The starting design is a 72-residue minibinder that rests two helices and a loop against the β-strands of its target, a UreE urease accessory N-terminal domain-containing protein from Coriobacteriia.

Target: MLCCEVLGNLGDHGFAAGLGDFDVDHVDIDWHEAFKKLHRKTSEQGREVGIRLGDWVLSRGLSDGDVLGVVEGEGGCGADGRAAVAGAGAGGKKTVVAVRLLPTKCLVVDVAEDHPFMLAKVGWEVGNTHTPLFYGEGAYQVLCEYSEPLERLLSGAHAVELTVAERVLDPARRVSASGHHHPHGEGHHHGEGGHGHDHGSEAGAAALSHGRCHDHDHGPSSHGCCHGHDHHGE

Starting binder: MYRFEISEVMYELLKEVLKEKFESDYKKYYRFSEENGKYYIEVKPENEDDIVAFKYVMEIFEELDDEPKLVQ

Predicted structure:
Amino acid sequence: MLCCEVLGNLGDHGFAAGLGDFDVDHVDIDWHEAFKKLHRKTSEQGREVGIRLGDWVLSRGLSDGDVLGVVEGEGGCGADGRAAVAGAGAGGKKTVVAVRLLPTKCLVVDVAEDHPFMLAKVGWEVGNTHTPLFYGEGAYQVLCEYSEPLERLLSGAHAVELTVAERVLDPARRVSASGHHHPHGEGHHHGEGGHGHDHGSEAGAAALSHGRCHDHDHGPSSHGCCHGHDHHGE
Amino acid sequence: MYRFEISEVMYELLKEVLKEKFESDYKKYYRFSEENGKYYIEVKPENEDDIVAFKYVMEIFEELDDEPKLVQ
């Protein structure tokens, strides 16, 4: 089956309820490949799944529970007869083809609650190594992929406990410096493709990004649509 | 000319990717065929444009960790 978009997420109660009665066929995705546009996978139930996504995935990534398609088992020959004809099933239970992010070896970083400034220092140190950082459980835990240099660096941090463990690094929980929008409803319609968000984005996201900010400034939106953006210096 | 046997999923995926990349010109560089329930893509690197197109599809196979079967 060919999947060209994310239809919703199983963690979204509204979306999941709208699917009705279903079972899940997982496509296992390593977190490193969660940002890729092209995938060829065999699902847990043995389906060959081709995935071709738009540019939105390069920043958003695939998230755990993202739905790639819905299959009725004996679909008609609809024009979009792939997963989209799901509702046409002959009374068979739907099968939802969904992403399962694989766990990977991580540093689990617990900062003592009475040392909140150390959380900022951890974020700085990890970010300075260009290592993606993820929210963990609660306000004082963060995760990143294991590396010996990073483990060594953080072992010297005051009021920090490190644990090496297998965890899921979900792009939906990634710490972002760019005024990232965390659509709580899922459905992540952020696939707006890089055009402007000048009107809405600045109002909503700017309020959020201003939370950290310093300035990024705005002009940004003007290039969202572009092509030919390599022009620094042109 | 090189002819590769590919899976049905790769056949549909490559059609979409190569149409997007080359638009109407993709048929100059690639031929897709179905024969006895098997799927094929043919490429012939005869000039510089053909070589670029050939390399592009080989990079997709590599990116997807797919090793297509050369059949000729």

Along binder helix 1, Val9 meets target Glu48, Met10 meets target Arg40, and Leu13 and Val17 cover target Leu2 and Leu38, respectively. Target Arg52 lies against binder Leu13, Glu16 and Val17 and forms a salt bridge with Glu20. From binder helix 3, Leu64 contacts target Leu38, His39 and Arg40. The following loop holds that same arginine through a backbone hydrogen bond from Asp65 and a salt bridge from Asp66. All structures and outcomes here are computed, and none comes from an assay.

Introducing p.Glu16Gly + p.Glu20Asp into the binder raises its predicted affinity. Gly16 gives up most of the contact with target Arg52, while the shorter Asp20 keeps the salt bridge despite the nearby negative charge of target Asp217. Binder Ser7 also gains a hydrogen bond to target Glu48. Less bulk around Arg52 may let the helix settle better, though neither substitution is tested alone. This mutant becomes the current lead.

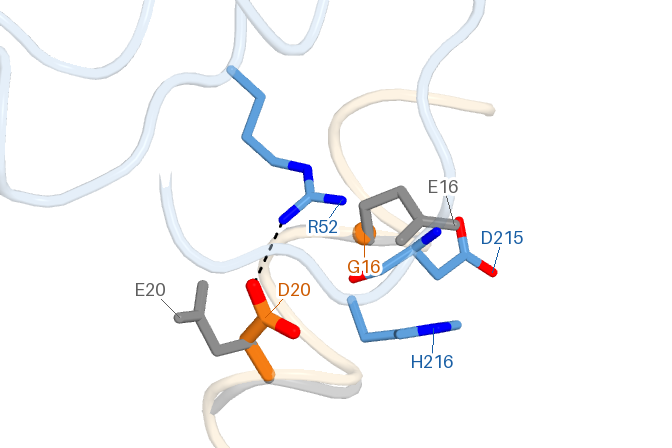
Substitutions p.Glu16Gly + p.Glu20Asp, with the old binder laid onto the new pose, old side chains gray, new ones orange, and target Arg52, Asp215 and His216 blue. Dashes in these pictures mark polar contacts in a single prediction; the text goes by what most predictions agree on, which may be fewer bonds.

Predicted affinity following p.Leu64Phe + p.Asp66Ala turns out lower than the current lead's. Phe64 reaches the same target residues as leucine and makes a backbone hydrogen bond to Arg40, but Ala66 loses the salt bridge and most of its packing there. Binder Met10 and Val17 also lose contact with target Arg40 and Arg52, respectively. The bulky ring, the small alanine or both could be responsible.

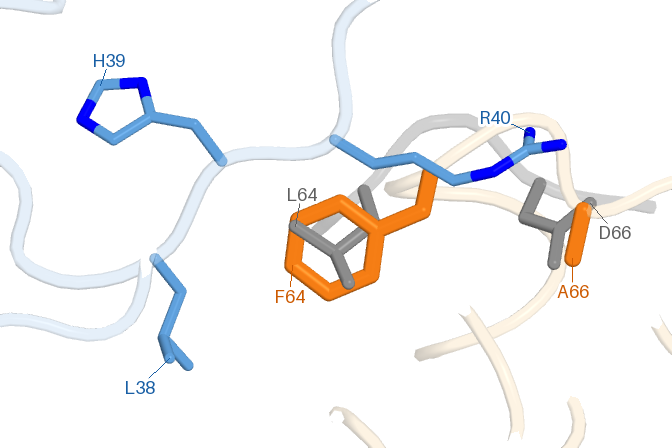
Substitutions p.Leu64Phe + p.Asp66Ala beside target Leu38, His39 and Arg40.

In mutant p.Leu64Asp + p.Asp66Glu, modelled binding is greatly diminished. No reliable pose emerges, so the new contacts are unknown. Glu66 preserves the charge that paired with target Arg40, whereas Asp64 puts a carboxylate where leucine covered target Leu38. The cost of stripping water from that charge is a plausible explanation.

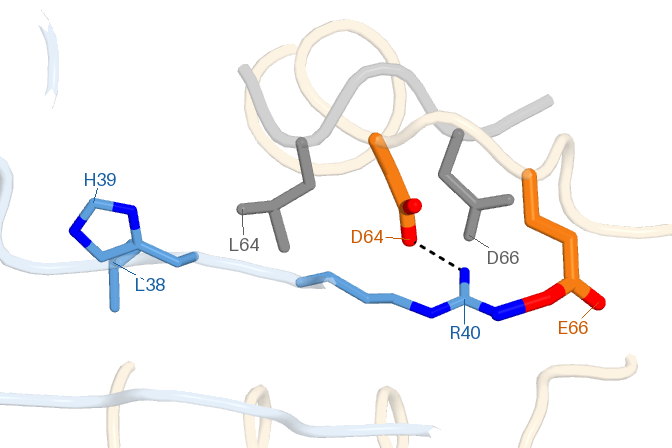
Substitutions p.Leu64Asp + p.Asp66Glu with target Leu38, His39 and Arg40.

The pair p.Ser7Met + p.Gly16Arg is predicted to be roughly binding-neutral. Met7 trades the hydrogen bond to target Glu48 for packing, and Arg16 reaches target Leu2 and Cys4 but brings positive charge close to Arg52. Binder Val9 gains contact with target Arg40 and Val49, while Val17 leaves target Leu38 and the Asp65–Asp66 loop loses part of its hold on Arg40. The changes seem to cancel, and the current lead stays.

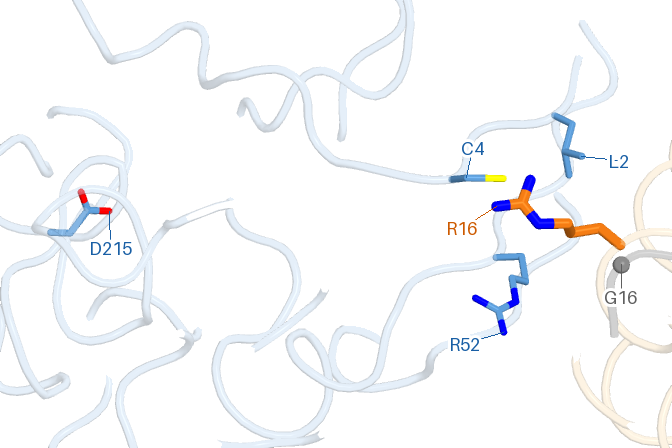
Substitution p.Gly16Arg among target Leu2, Cys4, Arg52 and Asp215.

In models of the complex, the p.Ser7Thr + p.Leu64Tyr variant binds far less favorably than the current lead, and its placement is uncertain. Threonine retains a hydroxyl like the one that bonded to target Glu48, so the likelier problem is fitting a large, polar-tipped ring into leucine's place against target Leu38, His39 and Arg40.

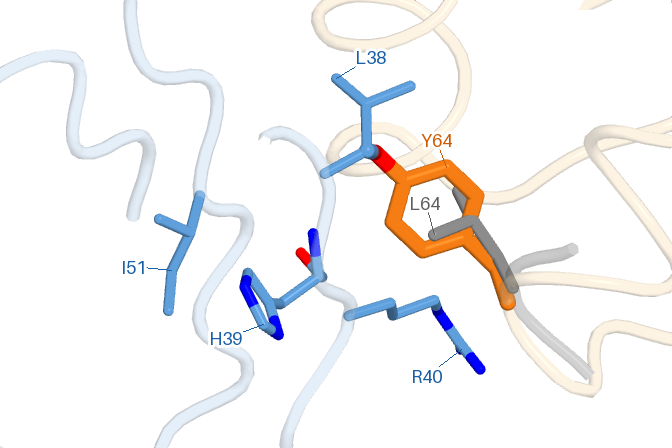
Substitution p.Leu64Tyr near target Leu38, His39, Arg40 and Ile51.

Introducing p.Leu13Ser + p.Asp66Trp sharply lowers predicted affinity and leaves no trustworthy pose. In the current lead, Leu13 covers target Leu2 and Gly50, a surface that a small polar serine would probably leave exposed. Tryptophan meanwhile removes the salt bridge to target Arg40 and adds considerable bulk.

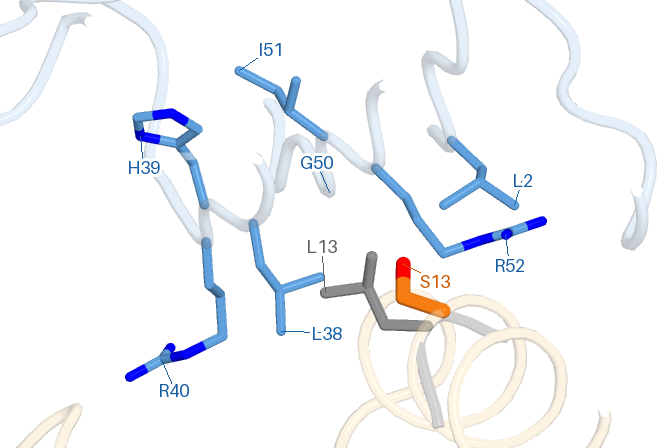
Substitution p.Leu13Ser laid onto the earlier pose, with target residues including Leu2, Gly50 and Arg52.

Computed affinity following p.Tyr11Ser + p.Lys15Tyr turns out higher. Neither helix 1 position touches the target steadily, before or after. The pose shifts: binder Val9 gains target Met1 and Glu12 gains target Leu2, while Met10 and Val17 slip away from target Arg40 and Arg52. The benefit appears indirect, and both substitutions join the current lead.

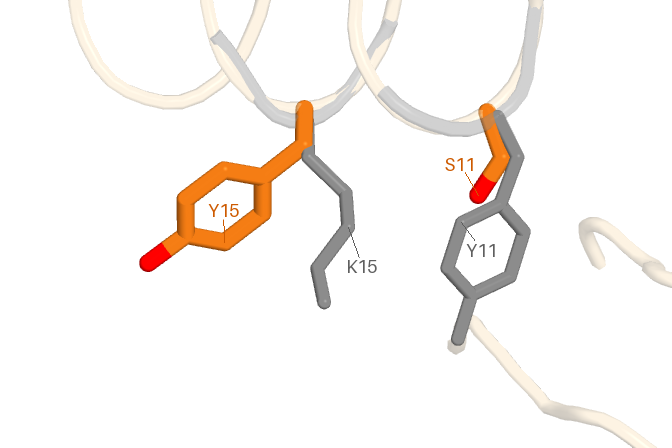
Substitutions p.Tyr11Ser + p.Lys15Tyr, with no target residue close enough to draw.

Mutant p.Glu12Lys + p.Leu13Val shows diminished binding in the prediction. Lys12 still lies against target Leu2 despite the charge reversal, but Val13 loses Leu2 and keeps only Gly50. The shifted pose restores the Met10 and Val17 contacts with the target arginines, evidently without compensating. Valine may be too short here, although the lysine could contribute.

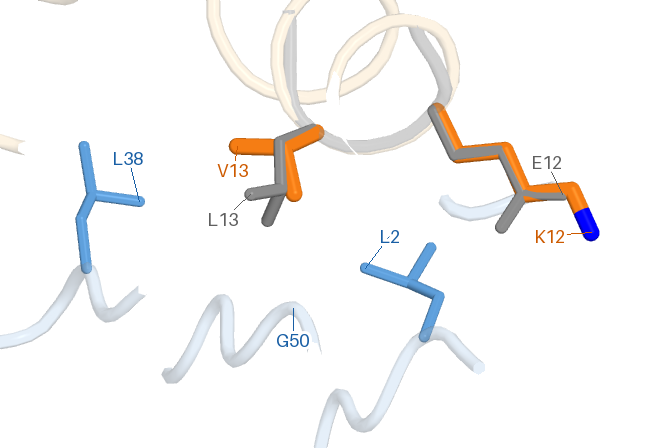
Substitutions p.Glu12Lys + p.Leu13Val by target Leu2, Leu38 and Gly50, with the old binder laid onto the new pose.

Combining p.Leu13Ile + p.Leu64Phe is a large loss for predicted binding. The binder can no longer be placed with confidence. The original leucines covered target Leu2 and Gly50 and the stretch from Leu38 to Arg40. Both replacements are hydrophobic, which suggests that shape matters too: isoleucine branches next to the backbone, and phenylalanine is larger and flat.

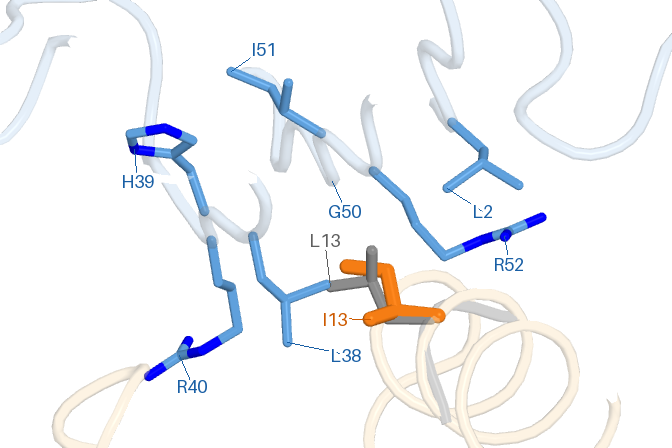
Substitution p.Leu13Ile laid onto the earlier pose, with target residues including Leu2, Leu38 and Gly50.

When modelled with the target, the p.Met10Gln + p.Glu63Gln variant binds much less favorably than the current lead and finds no dependable pose. Binder Met10 only grazed target Arg40 and Glu48, as Glu63 did target Lys36 and Leu38. Such light contacts do not explain so large a drop.

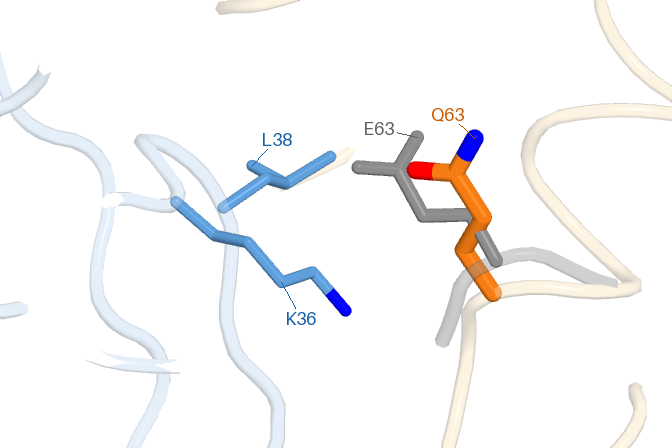
Substitution p.Glu63Gln laid onto the earlier pose beside target Lys36 and Leu38.

Introducing p.Asp66Met + p.Lys69Glu greatly raises predicted affinity. Met66 gives up the salt bridge but stays against target Arg40, while position 69 has no lasting target contact in either form. The pose shifts, and binder Met10 and Val17 regain target Arg40 and Arg52. A flexible methionine may suit the arginine's hydrocarbon stem, though the charge reversal at 69 could also help. Both substitutions enter the current lead.

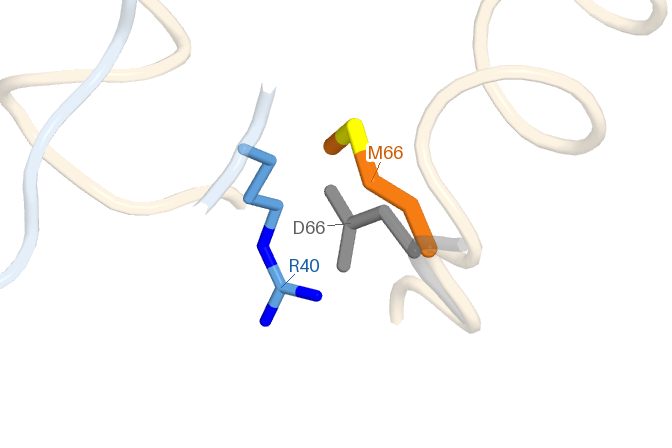
Substitution p.Asp66Met at target Arg40, with the old binder laid onto the new pose.

Expected affinity following p.Tyr39Phe + p.Gln72Gly turns out far lower. The pose moves, yet neither binder position contacts the target consistently before or after, so the contacts offer no explanation. Losing a hydroxyl in strand 3 or loosening the C-terminus might affect the binder's own structure.

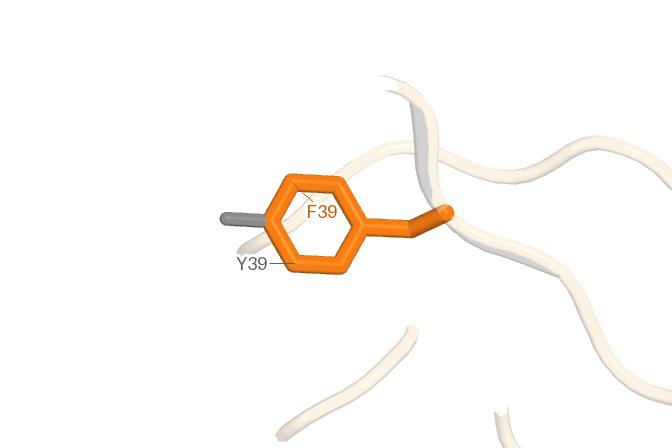
Substitution p.Tyr39Phe, with the old binder laid onto the new pose and no target residue nearby.

In mutant p.Ser33Val + p.Glu59Asp, predicted binding is essentially preserved. Valine generally suits a strand, and aspartate keeps the negative charge in helix 3. Both sites stay clear of the interface as the pose shifts, and the current lead stands.

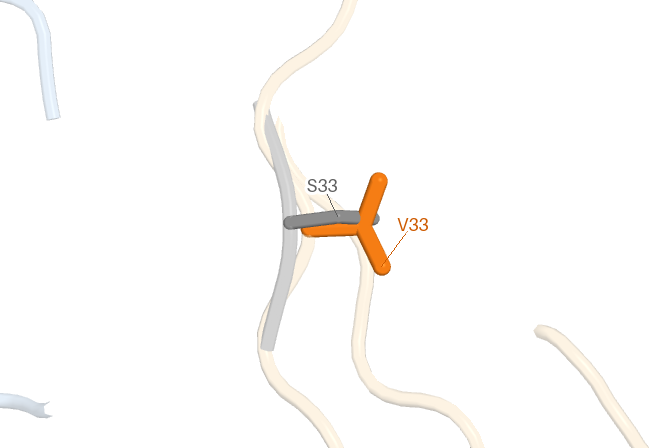
Substitution p.Ser33Val, with the old binder laid onto the new pose and no target residue in range.

The pair p.Ser33Val + p.Glu42Asp is about binding-neutral in the model. These positions in binder strands 2 and 3 make no stable target contact with either the old or the new side chains. The pose changes, but the pair is not adopted.

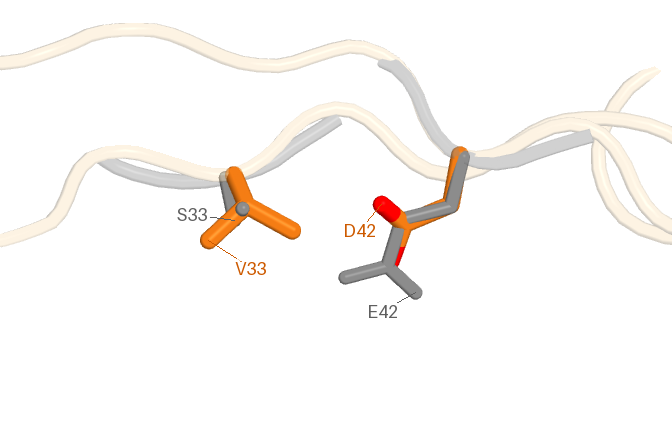
Substitutions p.Ser33Val + p.Glu42Asp, with no target residue near enough to show.

In the computed complex, the p.Lys21Glu + p.Glu59Asp variant binds about as favorably as the current lead, which is retained. Although the pose shifts and position 21 neighbors the salt-bridging Asp20, neither site engages the target, which may be why the charge reversal is tolerated.

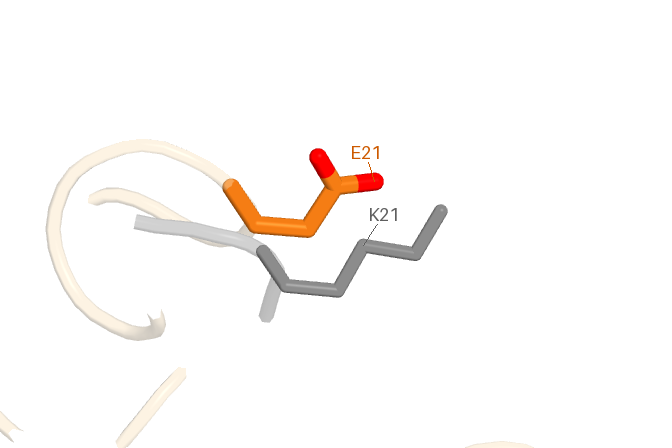
Substitution p.Lys21Glu, with no target residue within drawing distance.

Introducing p.Tyr15Lys + p.Val17Ile strongly lowers predicted affinity. In a shifted pose, Ile17 touches target Leu38 and Arg52 as valine did, and position 15 remains without steady contact, so the cause is unclear. The extra carbon at 17 may disturb the fit, or reverting Tyr15 may undo an indirect benefit.

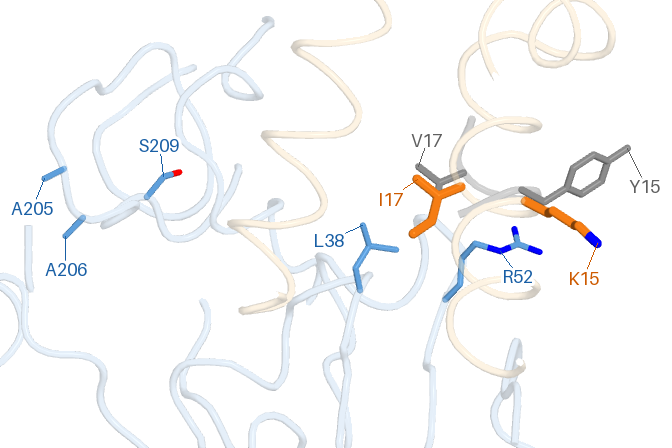
Substitutions p.Tyr15Lys + p.Val17Ile with target Leu38, Arg52, Ala205, Ala206 and Ser209.

Modelled affinity following p.Lys21Glu + p.Ser33Val turns out practically unchanged. The pose moves without bringing either site into regular contact with the target, consistent with their other neutral pairings. Neither is carried forward.

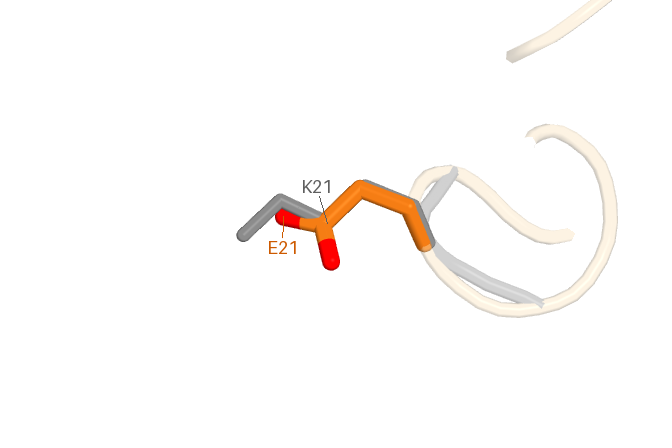
Substitution p.Lys21Glu, with the old binder laid onto the new pose and no target residue close by.

The best design overall carries p.Tyr11Ser + p.Lys15Tyr + p.Glu16Gly + p.Glu20Asp + p.Asp66Met + p.Lys69Glu. It is predicted to bind far better than the start, with a confidently modelled interface.

Final binder: MYRFEISEVMSELLYGVLKDKFESDYKKYYRFSEENGKYYIEVKPENEDDIVAFKYVMEIFEELDMEPELVQ

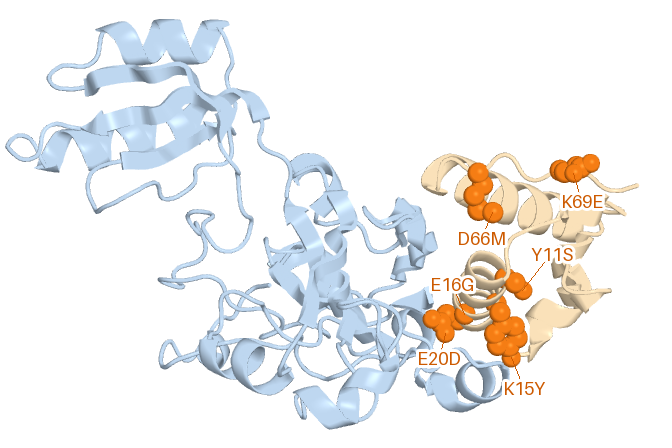
The whole final complex, with the target pale blue, the binder pale orange and side chains that differ from the start as orange spheres.

The predictions favor a binder that covers target Leu2, Leu38, Gly50 and Arg40 with well-fitted nonpolar side chains. Binder Leu13 and Leu64 look central, since every mutant replacing either fares worse, though always alongside a second substitution. Around them, Val9 meets target Met1 and Glu48, Val17 spans target Leu38 and Arg52, and Met10 and Met66 both lie against target Arg40, where a salt bridge from position 66 appears dispensable.

The favored polar contacts are a hydrogen bond from Ser7 to target Glu48, a salt bridge from Asp20 to target Arg52, and backbone hydrogen bonds from Gly16 to Arg52 and from Asp65 to Arg40. The predictions argue against aromatic or acidic residues at binder position 64 and small or β-branched ones at 13. They also suggest caution with a polar residue at 10 or a larger one at 17. Away from the interface, binder positions 21, 33, 42 and 59 tolerate the substitutions tried, but the pairs at 11 and 15 and at 39 and 72 show that predicted binding can change without any direct target contact.